Engineer: The target is a PARP catalytic domain-containing protein from Nectriaceae.

Target sequence: MPIRLYHGTSRACHIGESGNDLRLCYNDDCGTCSILRQLFKLKYADDEGMFGPGIYSTPTSSKADVYVKNYHVSSNLHAMLICYVVVNKPQRKLLADHDITRPLHGYNCVEGVTVDNRGSLLYPEFVVYREDAIVPVGLIMYTRKGWEPL

Starting minibinder: MKFNILKAKLPDGRIVKVIIFDGPDKENGKMGLLDYLLKDLPKEEKERQYKEFKEFKPGPSKEEIKEIMREILKELFGDEEFFEEVEER

Computed backbone of the complex, before any changes:
Amino acid sequence: MPIRLYHGTSRACHIGESGNDLRLCYNDDCGTCSILRQLFKLKYADDEGMFGPGIYSTPTSSKADVYVKNYHVSSNLHAMLICYVVVNKPQRKLLADHDITRPLHGYNCVEGVTVDNRGSLLYPEFVVYREDAIVPVGLIMYTRKGWEPL
Amino acid sequence: MKFNILKAKLPDGRIVKVIIFDGPDKENGKMGLLDYLLKDLPKEEKERQYKEFKEFKPGPSKEEIKEIMREILKELFGDEEFFEEVEER
């Protein structure tokens, strides 16, 4: 059974800022629109992740917020993706392992374990290594704490 | 495309807006969420995605969207008690 997790990425356009219009851009630097047009692609996976080049998501929106960025867009609004993700057979990892390119046989994702459960993460994190294990289902537009009125 | 939109505005003007793509609503003749997201993919990739998500419930209900909003208000803004709701588009 898939679960809803959050995913933070770049936004290089004003998608989501109009109340009645969700128009995708074609700027390759816009991670948000690229994912909405073509779904997740492993070729864009960040090699700097704690568990290697996979597609990262989290049940904790404040953790996903760390990865949200406006790229060449002047706006107080930020965009985060809501995704359905297949993570029902997690390979649990207590420590970082940058060499992972797939979970061990019998698992469908890697789960980074938090310090509350004897792991190394402050917040839970799930990594899938298949493009068909995750699909975007929504978009969150928000202002961050500490913003100033325009 | 149809959306379910829920908005909250804090007294100091900070906002959160949750836009949920319309779930499968086959009765309205509109393209469902997966149909829309997959429309430009090759047929075999489209079939793989449908197979993985075939047993999903429709997209989040209005109650589930409210729960998402409350979590966001708590985690991003530190205040789970302030929100205003606005209908879908």

Analyst: Every structure and outcome here comes from computation, so any effect on binding is a plausible guess, not a measurement.

Engineer: What happens when the binder takes Met1Leu, Gly13Ala and Lys17Pro?

Analyst: It is far inferior by the score, so the starting design remains the baseline. The variant has no reliable predicted placement. Binder Lys17 sits in the second strand, pairing its backbone with target Met141 and hydrogen-bonding to the backbone of target Gly16, while the other two positions have little or no contact. Proline lacks the amide hydrogen used in strand pairing, making it the likely cause, though it isn't tested alone.

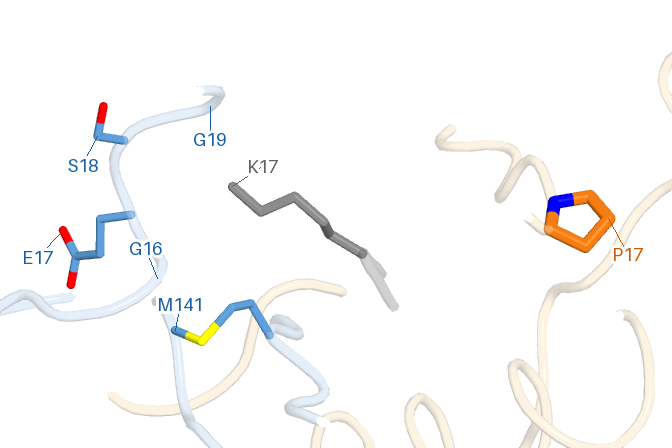
Lys17Pro overlaid on the earlier pose near target Gly16 and Met141, with the old side chain gray, the new one orange and target residues blue. In every panel, a dashed line is a polar contact in that particular model; only those that persist from model to model count as bonds in the text.

Engineer: And Phe53Met?

Analyst: That is inferior by the score. In the binder's second helix, Phe53 covers a largely hydrophobic target patch of Pro2, Tyr84, Val86, Ala133, Ile134 and Val135. Methionine reaches only Val135, suggesting that a slim, flexible chain cannot replace the broad ring.

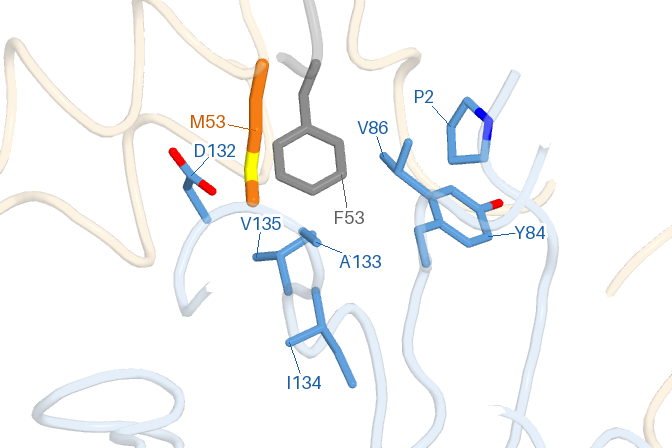
Phe53Met with target Pro2, Tyr84, Val86 and Val135.

Engineer: How does Ile19Val fare?

Analyst: By the score it is inferior. Binder Ile19, in the second strand, rests against target Leu22 and pairs its backbone with target Leu139. With valine, the model cannot place the binder with confidence. Valine suits strands well, so the lost bulk may be what matters.

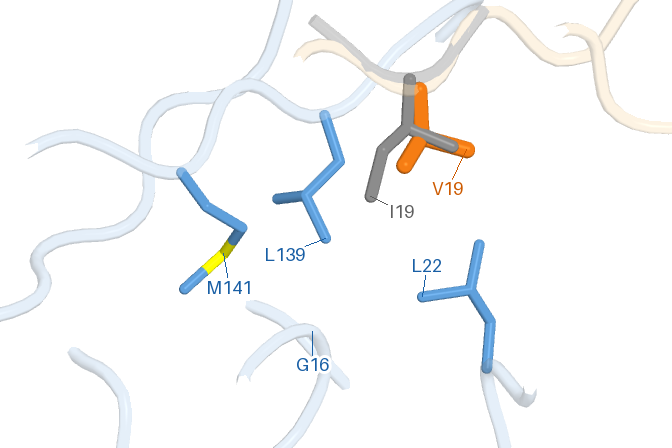
Ile19Val near target Leu22 and Leu139.

Engineer: What about Lys17Arg, Pro58Ala and Ile72Val together?

Analyst: This design is superior by the score and becomes the baseline. Binder Arg17 keeps lysine's contacts, adds a hydrogen bond to the backbone of target Gly19, and lies against target Ser18. Its guanidinium group offers several donors, which suits a loop with exposed carbonyls. Val72, in the binder's third helix, touches target Tyr6 as well as Ile140, while loop position 58 has no lasting contact before or after. The credit can't be divided among the three.

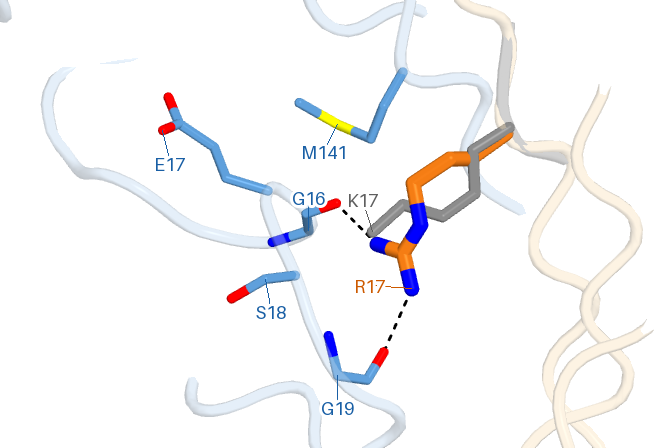
Lys17Arg with target Gly16, Ser18, Gly19 and Met141.

Engineer: Next come Ile15Val, Phe53Tyr and Leu76His.

Analyst: The result is far inferior by the score. Binder Val15 still pairs with target Thr143 but loses target Leu77. Tyr53 leaves the hydrophobic patch and only grazes target Met1, perhaps because its hydroxyl is hard to bury. His76, in the binder's third helix, gains hydrogen bonds to target Ser61 but gives up leucine's contact with target Tyr142. All three shed nonpolar packing, and any could contribute.

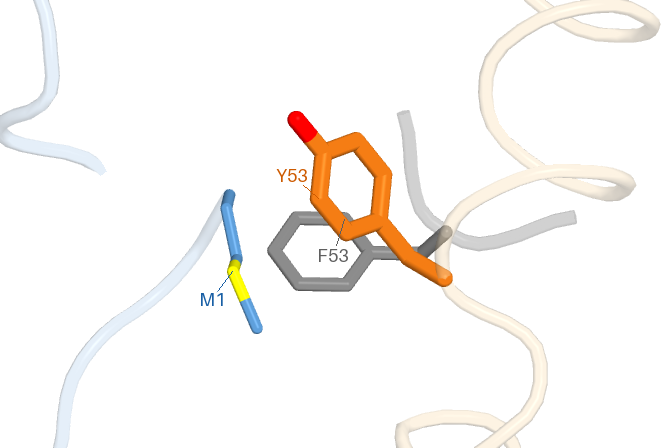
Phe53Tyr near target Met1, with the old binder overlaid on the new pose.

Engineer: What does Arg14Ser do?

Analyst: It is level by the score, and the baseline stands. Arg14, in the binder's second strand, lies against target Thr143 and Trp147, which serine only brushes. That packing appears dispensable.

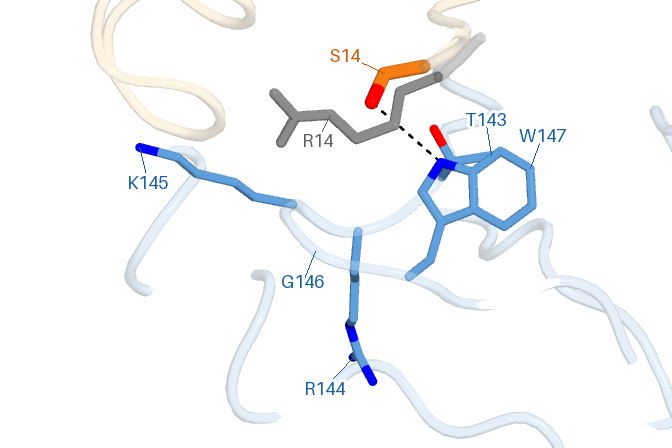
Arg14Ser beside target Thr143 and Trp147.

Engineer: And Phe77Tyr?

Analyst: The score is essentially unchanged, so it isn't kept. In the binder's third helix, tyrosine retains phenylalanine's contact with target Thr143, adds a hydrogen bond to that residue's backbone and reaches target Lys145. The new bond may merely replace one to water.

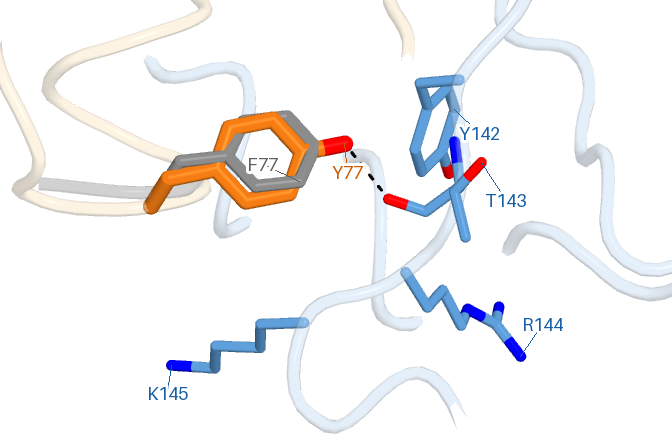
Phe77Tyr with target Thr143 and Lys145.

Engineer: How about Tyr36Lys?

Analyst: It comes out superior by the score and joins the baseline. Tyr36, in the binder's first helix, has no consistent target contact, and lysine just skims target Asn20. Nearby, binder Leu33 gains target Asn20 and binder Leu37 gains target Leu22, while binder Phe3 loses both. The helix may settle better against that loop, but lysine's own contacts don't explain the gain.

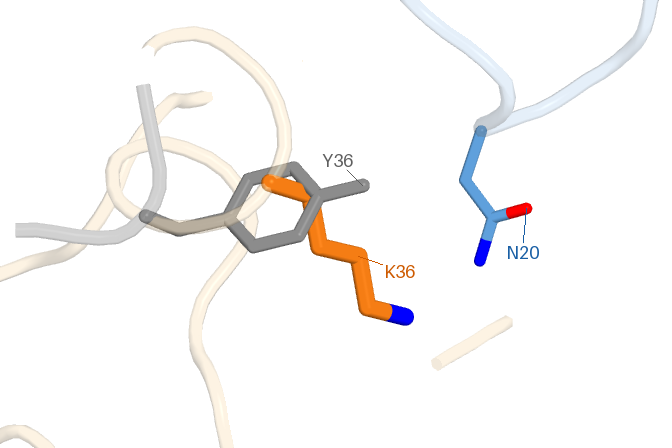
Tyr36Lys near target Asn20, with the old binder overlaid on the new pose.

Engineer: Suppose the binder's second helix takes Gln49Thr, Tyr50Ile and Phe56Leu.

Analyst: That roughly ties by the score and isn't adopted. Binder Gln49 touches target Leu39 and hydrogen-bonds to the backbone of target Leu36, whereas threonine bonds to target Asp132. Position 50 stays out of steady contact. In this baseline binder Phe56 spans the patch from target Pro2 to Val135, and leucine keeps only Tyr84. That loss is either cheap or offset by the other substitutions.

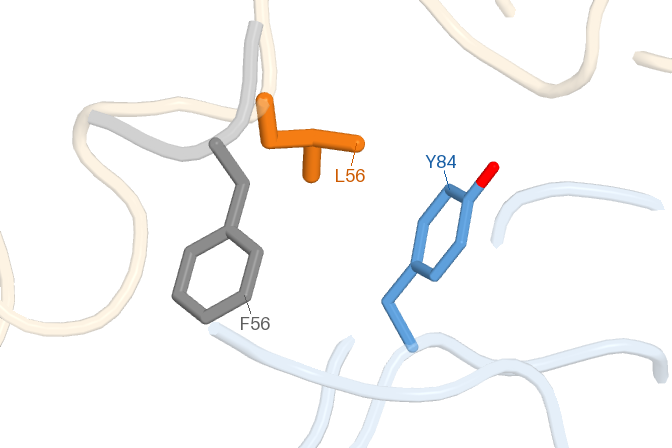
Phe56Leu near target Tyr84, with the old binder overlaid on the new pose.

Engineer: What does Arg14Ser give on this baseline?

Analyst: Again it is about even by the score, and arginine stays. Serine touches target Thr143 but loses Trp147. Salt bridges appear from binder Asp12 to target Lys145 and binder Glu71 to target Arg4, while the binder's first helix loses some packing, with no clear net effect.

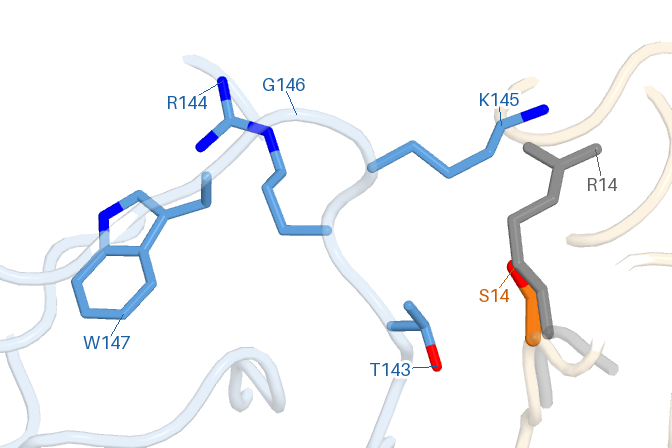
Arg14Ser with target Thr143, Lys145 and Trp147.

Engineer: And Glu45Ser, Phe56Leu and Pro60Arg?

Analyst: The combination is inferior by the score. The binder shifts, and its Leu56 again keeps only target Tyr84. Position 45, in the second helix, has only glancing contact either way. Binder Pro60, in a loop, rests on target Tyr84, whereas arginine hardly reaches target Val137. Losing proline's rigidity and its contact with the ring is a plausible cause, though not an isolated one.

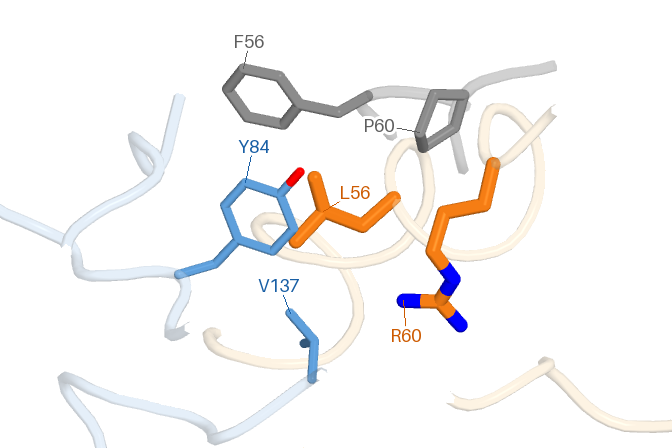
Phe56Leu and Pro60Arg near target Tyr84 and Val137, with the old binder overlaid on the new pose.

Engineer: What comes of Leu41Lys?

Analyst: An inferior design by the score. Binder Leu41, in the loop after the first helix, leans on target Arg37. Lysine instead puts its positive charge near the target's own Lys41. The pose moves and contacts with target Gly19 and Asn20 are lost, which is consistent with repulsion.

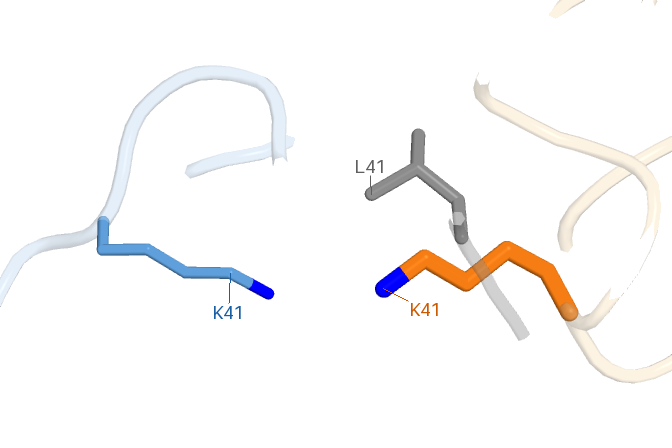
Binder Leu41Lys near target Lys41, with the old binder overlaid on the new pose.

Engineer: What about Glu52Arg?

Analyst: By the score it is superior, and it enters the baseline. Glu52, in the binder's second helix, touches only target Leu39. Arginine keeps that contact, extends along target Asp132 and Val135, and hydrogen-bonds to the backbones of target Glu131 and Ile134. A long, positive donor probably suits this acidic stretch and its carbonyls better than another acid does.

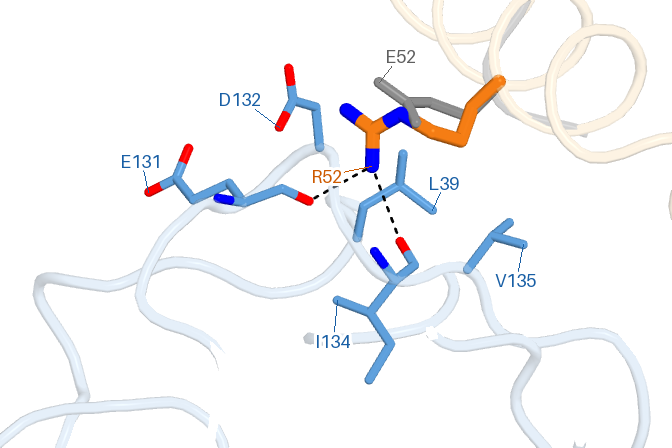
Glu52Arg with target Leu39, Glu131, Asp132, Ile134 and Val135.

Engineer: And Leu76Gln?

Analyst: It proves inferior by the score. Binder Leu76 nestles against target Ser62, Asp65 and Tyr142, and glutamine trades all that for a hydrogen bond to the Ser62 backbone. As with histidine, a polar side chain gains hydrogen bonding but loses Tyr142. The site seems to favor nonpolar packing despite its polar rim.

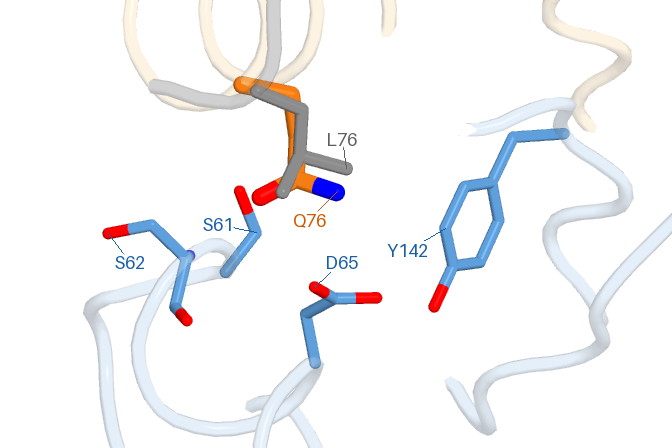
Leu76Gln with target Ser62, Asp65 and Tyr142.

Engineer: How does Phe56Leu do alone?

Analyst: It is on a par by the score, so phenylalanine stays. Leucine holds target Pro2, Ile134 and Val135 while giving up Tyr84, Val86, Asp132 and Ala133. A smaller hydrophobic residue evidently suffices here, which points toward the other substitutions in the round with Glu45Ser and Pro60Arg, although the baseline has changed since.

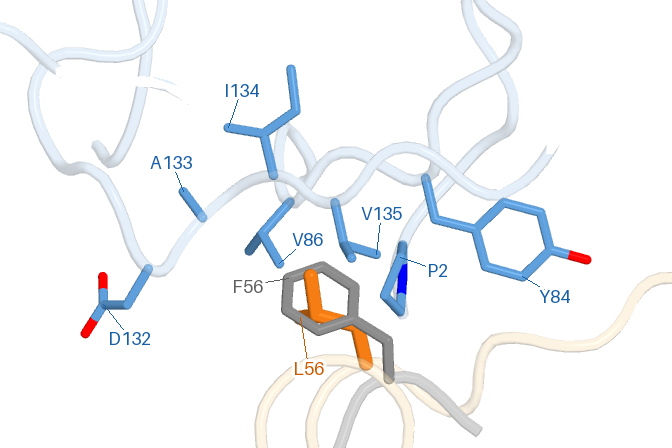
Phe56Leu with target Pro2, Tyr84, Ile134 and Val135.

Engineer: What about Glu64Arg?

Analyst: That is far inferior by the score. Glu64, in the binder's third helix, forms a salt bridge with target Arg4 and a hydrogen bond to target Tyr84. Arginine keeps a bond to Tyr84 but sets like charges together, and binder Pro60 loses its target contacts. Turning attraction into repulsion probably explains the drop.

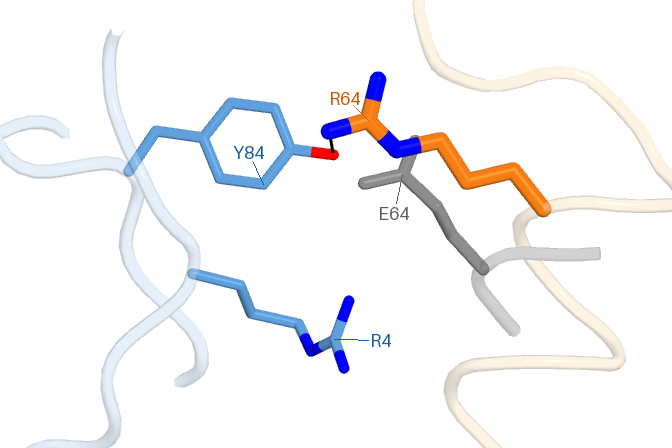
Glu64Arg with target Arg4 and Tyr84.

Engineer: And Arg14Lys, Ile19Ala and Glu75Arg?

Analyst: By the score they are inferior, and the baseline holds. Binder Lys14 has only faint contact with target Thr143 and Lys145, and loses Trp147. Ala19 keeps the backbone bond to target Leu139 but no longer packs against it. Position 75, in the third helix, touches target Thr60 either way. Since position 14 tolerates serine and position 19 already suffers with valine, I suspect the alanine, without excluding the other two.

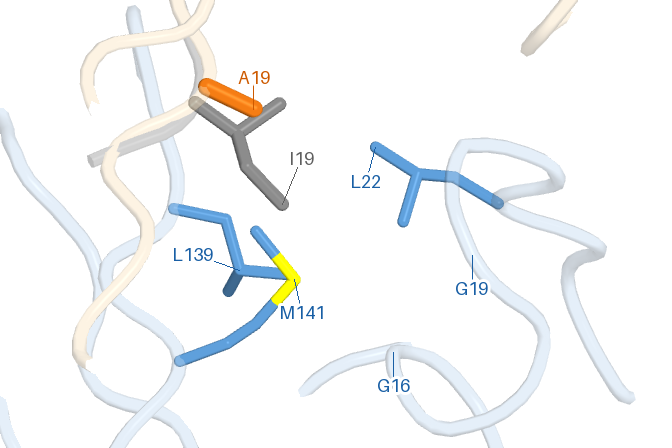
Ile19Ala near target Leu22, Leu139 and Met141.

Engineer: Which design is best overall?

Analyst: The one carrying Lys17Arg, Tyr36Lys, Glu52Arg, Pro58Ala and Ile72Val. It is far superior to the start by the score, with a confidently predicted interface.

Its sequence is: MKFNILKAKLPDGRIVRVIIFDGPDKENGKMGLLDKLLKDLPKEEKERQYKRFKEFKAGPSKEEIKEIMREVLKELFGDEEFFEEVEER

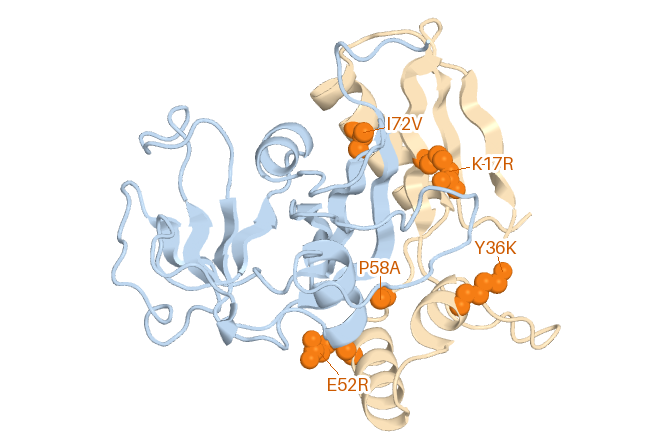
The whole final complex, with the target pale blue, the binder pale orange and side chains that differ from the start as orange spheres.

Engineer: What does this target want from a binder?

Analyst: The predictions favor backbone pairing from binder positions 15, 17, 19 and 21 to target Thr143, Met141, Leu139 and Val137. Along that stretch they favor isoleucine's bulk at 19, and arginine at 17 belongs to a successful combination.

Hydrophobic binder side chains supply much of the rest: Phe21, Leu33 and Leu37 around target Leu22, Phe53 against target Val135 and Val137, phenylalanine or leucine at 56, and Leu76 against target Tyr142. Charges do best when matched locally, with binder Glu64 facing target Arg4 and binder Arg52 beside target Glu131 and Asp132. Lysine is preferred over tyrosine at binder position 36 for less clear reasons, while 14 and 77 allow some variation.

On the binder, the predictions argue against positive charge at 41 or 64, smaller residues at 19, methionine at 53 and polar replacements at 76. On evidence from combined substitutions only, they also disfavor proline at 17, tyrosine at 53 and arginine at 60.